Mutational analysis of a minibinder against a high-potential iron-sulfur protein

The target was a high-potential iron-sulfur protein from Burkholderiales.

Target sequence: MPMPPITRRRIVQIMPLLGAGLAGAQTQSLLQESDDEAKAVAYHADAAKVDPKKHAQYAKGQTCANCGLYAPDGDKPSGGCGLFYGKDVLAKAWCNAWVKKTG

Starting binder sequence: SSKAAEEAEAFNRFLSAIILKGAPFEEAVSDFVDVMGDKKDKAKELGKKTYDNYKENPGNIGKVLETALKDFADLLS

This is the structural model for those sequences.
Amino acid sequence: MPMPPITRRRIVQIMPLLGAGLAGAQTQSLLQESDDEAKAVAYHADAAKVDPKKHAQYAKGQTCANCGLYAPDGDKPSGGCGLFYGKDVLAKAWCNAWVKKTG
Amino acid sequence: SSKAAEEAEAFNRFLSAIILKGAPFEEAVSDFVDVMGDKKDKAKELGKKTYDNYKENPGNIGKVLETALKDFADLLS
Repeated sequence: MPMPPITRRRIVQIMPLLGAGLAGAQTQSLLQESDDEAKAVAYHADAAKVDPKKHAQYAKGQTCANCGLYAPDGDKPSGGCGLFYGKDVLAKAWCNAWVKKTG
Repeated sequence: SSKAAEEAEAFNRFLSAIILKGAPFEEAVSDFVDVMGDKKDKAKELGKKTYDNYKENPGNIGKVLETALKDFADLLS
């Protein structure tokens, strides 16, 4: 099987949501909580600051790092997100579009 | 990039359009349907289901996405 530039991870379980293409592999600006796209889904740069009373879908432990839309960038504290095309998100962040990884 | 990666990117762009930008369904789904080629009818059906689920449950996007991503993976299998 060929190993494209983003092949460090096996793609079997995350293929639909790799954030594929060159944008996912490029240096990108970091999503800010003040960005309109971030506000649309209540992005929190630190998941520990999420108020569970305001976000009923939130469960402790949910972060971008374990989200089905997240594309890690090596050991960096940030990576790509399929929902925020063209921007990086913090691995410790959270938004109300968080979804568990599926195979 | 593989065909599946292109299809996933198109689906992600559709999700971004409806969730982040509030785009009308027919505008948001057009590129996704085109990328899916011979799967276009099932892709449009999936897109409509996802759009309707989101409109019915805008306060629980994670649940909408859980279903959408599972359906998309099934479509590709």

All structures and outcomes described here were computed rather than measured, and real binding may differ from these predictions.

The first variant carried L15K in helix 1, where Leu15 had only grazed target Leu83. Relative to the starting design, which served as the reference, the mutation weakened the predicted association. Lys15 hydrogen-bonded to the backbone of target Gly82 and lay against target Leu83, but the binder shifted. Although helix 4 gained contacts, helix 1 lost packing with target Tyr85 and Val41 and the bond from its Ser16 to the target Leu83 backbone. These losses may have outweighed the gains.

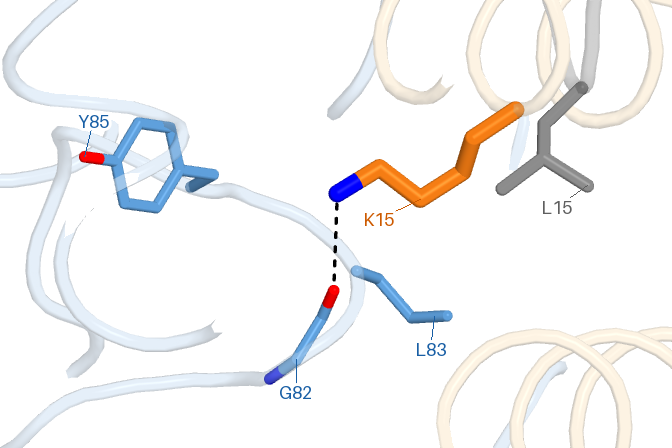
L15K near target Gly82, Leu83 and Tyr85, with the old binder laid onto the new pose, the old side chain in gray, the new one in orange and target residues in blue. Only one of the repeated predictions is pictured each time, with dashes for its possible hydrogen bonds; only those that persist from model to model count as bonds in the text.

The next variant combined N12R in helix 1 with G62A in helix 4. Asn12 had rested on target Gly82, and Gly62 had shared a backbone hydrogen bond with target Asn96. Carrying these mutations, the modelled complex appeared less stable than the reference. Arg12 reached target Leu22 and Tyr85 as well as Gly82, while Ala62 kept the bond and touched target Ala97. The added contacts did not explain the decline.

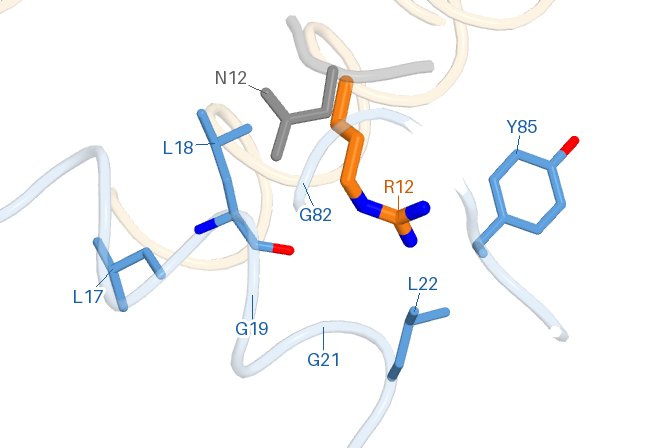
N12R among target residues including Leu22, Gly82 and Tyr85.

L69R replaced a helix 4 leucine that had leaned on target Val99. The change was predicted to hurt binding. Arg69 only brushed target Gly68, Leu69 and Val99, suggesting that a long, charged side chain was a poor substitute for leucine on this nonpolar patch.

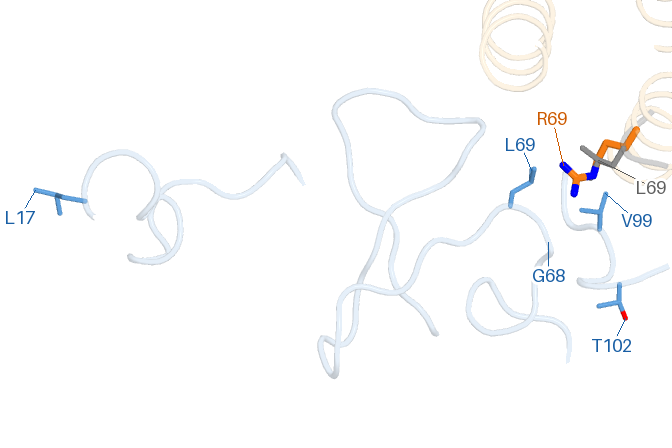
Binder L69R beside target Gly68, Leu69 and Val99.

L20I and L69V were tried together. Binder Leu20 had nestled among target Glu37, Val41, Leu83 and Phe84, and binder Leu69 had met target Val99. Given these mutations, the variant was expected to fall far short of the reference. Ile20 kept the same neighbours, but Val69 had no lasting contact. Valine may have been too short, and both replacements branch near the backbone, which suits a helix less well. Their effects were not separated.

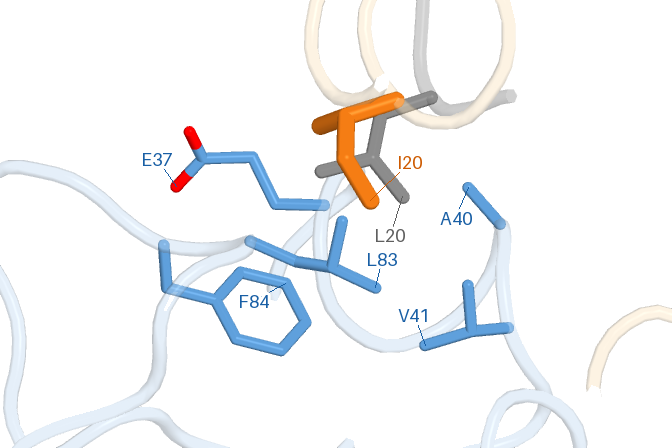
L20I beside target Glu37, Val41, Leu83 and Phe84.

G62S added a small polar side chain where the binder backbone had bonded to that of target Asn96. Introduced into this binder, it was a predicted improvement for binding, and the variant became the reference. Ser62 kept that bond and formed another with the backbone of target Trp98. A hydroxyl can reach an exposed peptide group with little added bulk, which probably helped secure helix 4.

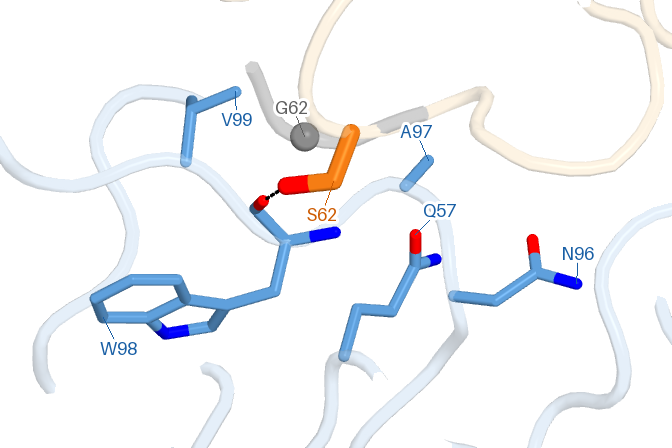
G62S near target Asn96, Ala97 and Trp98.

L20Q was paired with G59S. Leu20 had occupied the patch around target Val41 and Phe84, while Gly59, in a binder loop, had lightly touched target Gln57. With both mutations in place, the binder was predicted to underperform the reference by a wide margin. It could not be placed reliably on the target. A polar amide on a mostly hydrophobic patch was a plausible cause, although losing the flexible loop glycine could also have mattered.

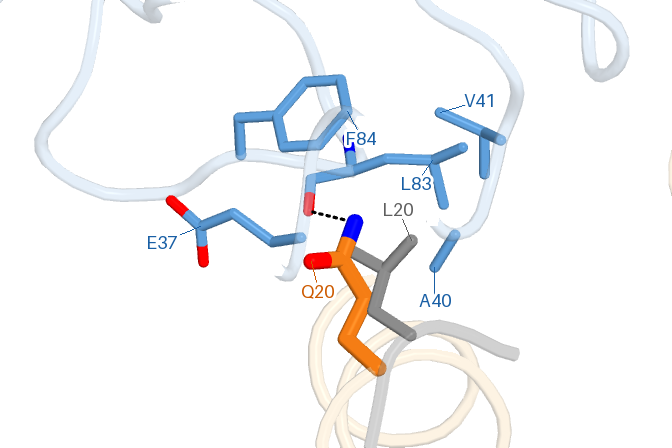
L20Q with target Glu37, Val41, Leu83 and Phe84.

I61A and S62A shortened adjacent residues in helix 4. Ile61 had lain against target Ala97, and Ser62 had bonded to the backbones of target Asn96 and Trp98. Relative to the reference, the pair greatly weakened the computed association. Both alanines touched target Ala97, but the hydrogen bonds disappeared, the binder moved, and its Glu9 no longer packed against target Tyr85. Reduced hydrophobic bulk and lost polar anchoring may each have contributed.

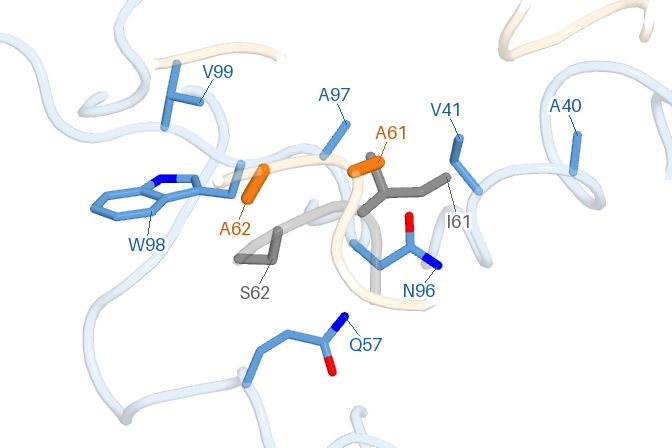
I61A and S62A near target Asn96, Ala97 and Trp98.

Another variant carried I19M and F72S. Binder Ile19 had skimmed target Ala40 and Val41, whereas Phe72 had made no persistent contact. The modelled complex appeared much less stable than the reference. Neither new residue held onto the target, and a shift cost binder Glu9 its packing with target Tyr85 and binder Leu69 its packing with target Leu69. Replacing a large aromatic residue with serine may have disturbed the binder's own core, though this was not tested alone.

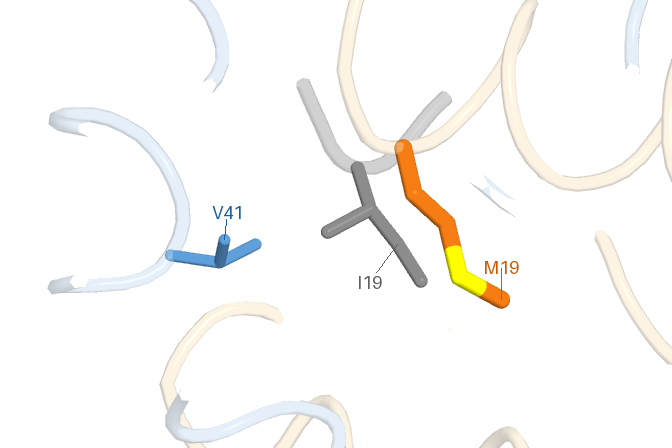
I19M beside target Val41.

R13K and L15K were then combined in helix 1, where Arg13 had rested on target Tyr85 and Leu15 had grazed target Leu83. The change was predicted to help binding, and both mutations entered the reference. Lys13 stayed on target Tyr85, and Lys15 bonded to the target Gly82 backbone. The binder shifted, bringing its Ser16 against target Tyr85 and its Ile19 and Leu65 against target Leu83, at the expense of some contacts with target Val41, Asn96 and Ala97. Since L15K alone had fared worse, its value seemed to depend on context, perhaps on Lys13 or Ser62.

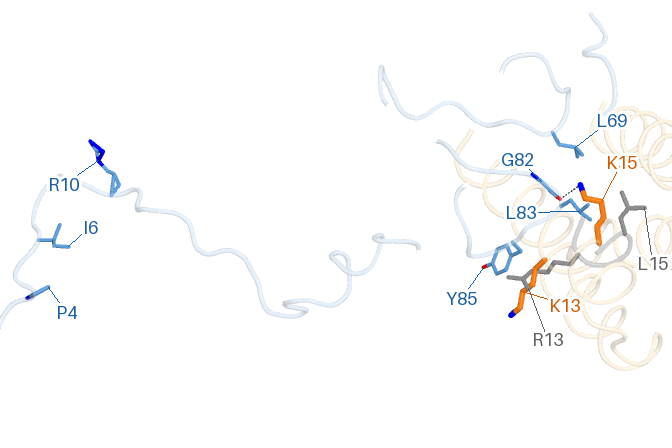
R13K and L15K near target Gly82, Leu83 and Tyr85.

E9D and A17D placed aspartates in helix 1. Glu9 had hydrogen-bonded to target Tyr85 and lain against it, while Ala17 had lacked a stable partner on the target. Given these mutations, the variant was expected to surpass the reference, and so replaced it. Asp9 kept the same interactions, Asp17 made no lasting contact, and the pose shifted. The shorter acid may have held the tyrosine hydroxyl with less loss of flexibility, but the contacts did not reveal which mutation mattered.

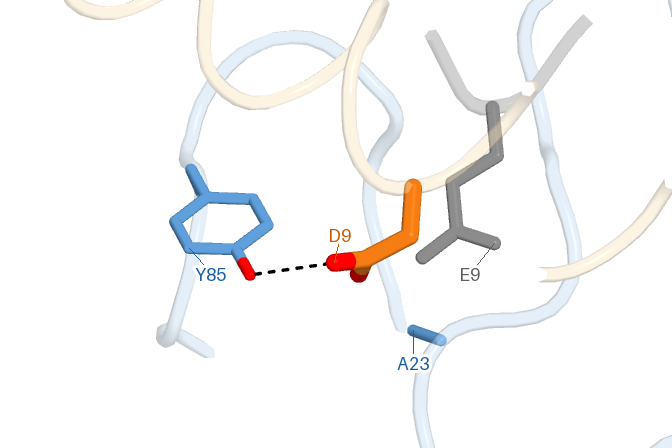
E9D beside target Ala23 and Tyr85.

I61P altered the helix 4 residue lying against target Ala97. Introduced into this binder, it was a major setback for predicted binding, and no dependable pose emerged. Proline restricts the backbone and offers less hydrophobic reach than isoleucine, so it may have displaced the segment that also carried Ser62.

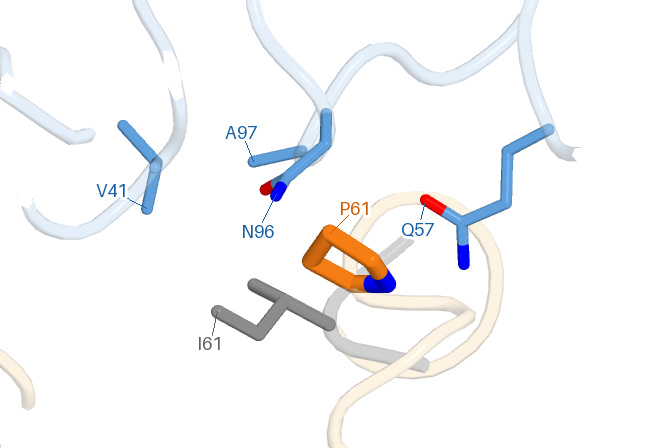
I61P laid onto the earlier design's pose, near target Val41, Gln57, Asn96 and Ala97.

D34E in helix 2 accompanied E66Q in helix 4. Asp34 had made no sustained target contact, and Glu66 had only brushed target Val99 and Lys100. With both in place, the modelled binder appeared to underperform the reference substantially. Glu34 remained unengaged, while Gln66 settled against target Val99 and, as the binder shifted, Ser62 lost its bond to the target Asn96 backbone. Removing a negative charge near target Lys100 was a possible cause.

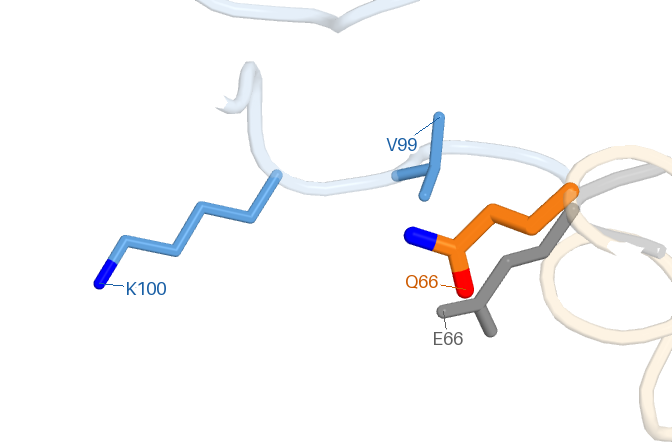
E66Q beside target Val99 and Lys100.

I61P and E66Q were next combined, changing the isoleucine on target Ala97 and the glutamate near target Val99 and Lys100. Relative to the reference, they sharply weakened the predicted association. The binder's position was too uncertain to assign contacts. This resembled I61P alone, so the proline could have been sufficient.

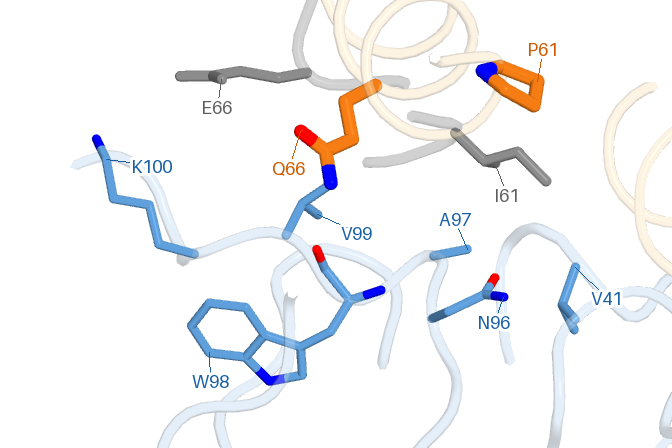
I61P and E66Q laid onto the earlier design's pose, near target Asn96, Ala97, Val99 and Lys100.

E66Q was also tried alone, at the same position bordering target Val99 and Lys100. Carrying this mutation, the computed complex appeared far less stable than the reference. Gln66 again lay against target Val99, and the shifted binder again lost the bond between its Ser62 and target Asn96. Glu66 had formed a salt bridge with target Lys100 in the starting design. Because glutamine is similar in size but neutral, charge attraction probably still mattered even when direct contact was slight.

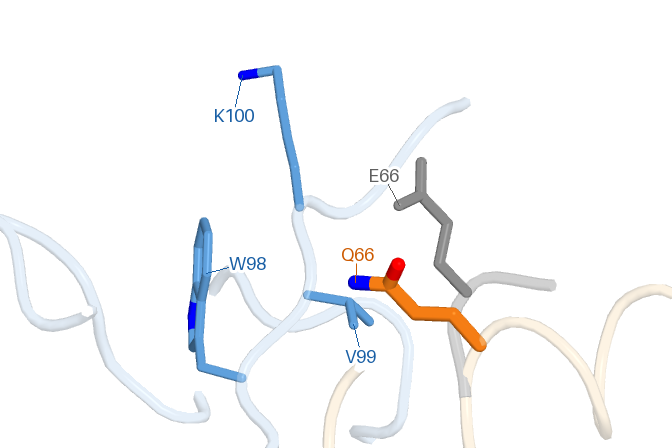
E66Q with target Trp98, Val99 and Lys100.

K40R exchanged basic residues in helix 3, where Lys40 had had no regular contact with the target. The change was predicted to hurt binding severely. Arg40 had none either, yet the binder adopted a different pose. Local contacts offered no explanation.

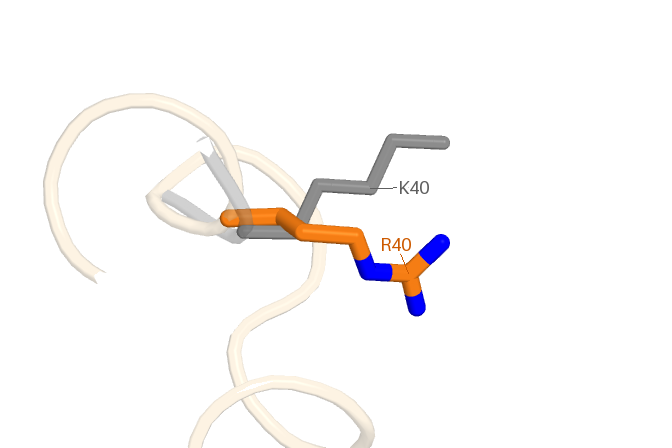
K40R with the old binder laid onto the new pose and no target residue close enough to draw.

K15L restored the original leucine in place of the lysine bonded to the target Gly82 backbone. Given this reversion, the variant was expected to fall well short of the reference. Leu15 merely grazed target Leu83, and the pose shifted: binder Ser16 lost its packing with target Tyr85, and binder Leu65 moved from target Leu83 back to Ala97. In this background, the lysine's hydrogen bond seemed to support the wider arrangement of the interface.

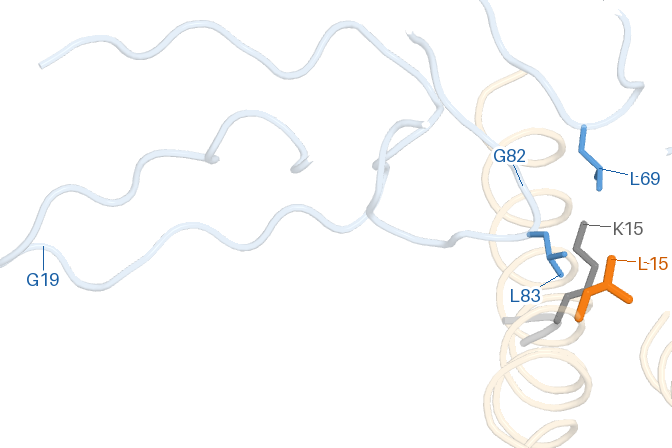
K15L near target Gly82 and Leu83.

N12S and L20F changed the helix 1 residues that had rested, respectively, on target Gly82 and among target Glu37, Val41, Leu83 and Phe84. Introduced together, they were a large setback for predicted binding, leaving no trustworthy pose. Phenylalanine may have been too bulky for the leucine's site, although shortening Asn12 could also have contributed.

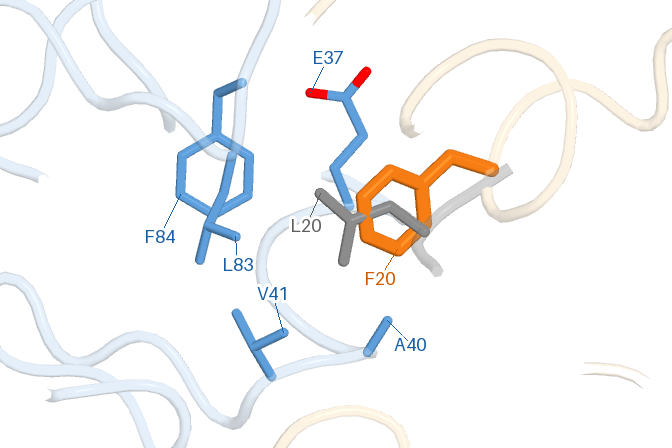
L20F beside target Glu37, Val41, Leu83 and Phe84.

The best design overall carried E9D, R13K, L15K, A17D and G62S. It was predicted to bind far better than the starting design, and its interface was modelled with confidence.

Final binder sequence: SSKAAEEADAFNKFKSDIILKGAPFEEAVSDFVDVMGDKKDKAKELGKKTYDNYKENPGNISKVLETALKDFADLLS

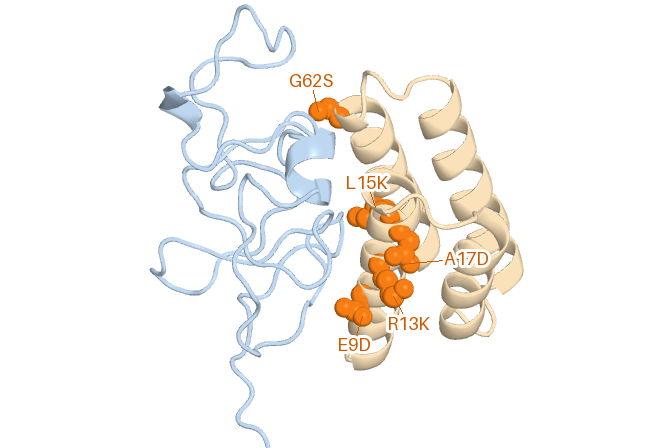
The whole final complex, with the target in pale blue, the binder in pale orange and side chains that differ from the start as orange spheres.

The predictions favored a binder that engaged the target's loops through backbone hydrogen bonds and aliphatic packing. In helix 1, Asp9 and Lys13 met target Tyr85, with the acid accepting a hydrogen bond, and Asn12 rested on target Gly82. Lys15 and Ser16 supplied hydrogen bonds to the backbones of target Gly82 and Leu83, although Lys15 was favored only alongside other mutations. Ile19 covered target Leu83, and leucine remained the preferred residue at position 20, against target Glu37, Val41, Leu83 and Phe84.

In helix 4, the predictions favored a hydrophobic Ile61 on target Ala97, a small polar Ser62 bonding to the backbones of target Asn96 and Trp98, and a negative Glu66 near target Lys100. Binder Leu65 and Leu69 lay against target Leu83 and Leu69, respectively, and the backbone of Gly59 in the preceding loop bonded to target Gln57. Taken singly, proline at binder position 61, glutamine at 66, arginine at 69 or 40, and a return to leucine at 15 were disfavored. So was every variant that replaced Asn12, Leu20 or Phe72, though each carried a second mutation. Additional contacts did not by themselves improve predicted binding, particularly when existing hydrogen bonds or a complementary charge were given up for them.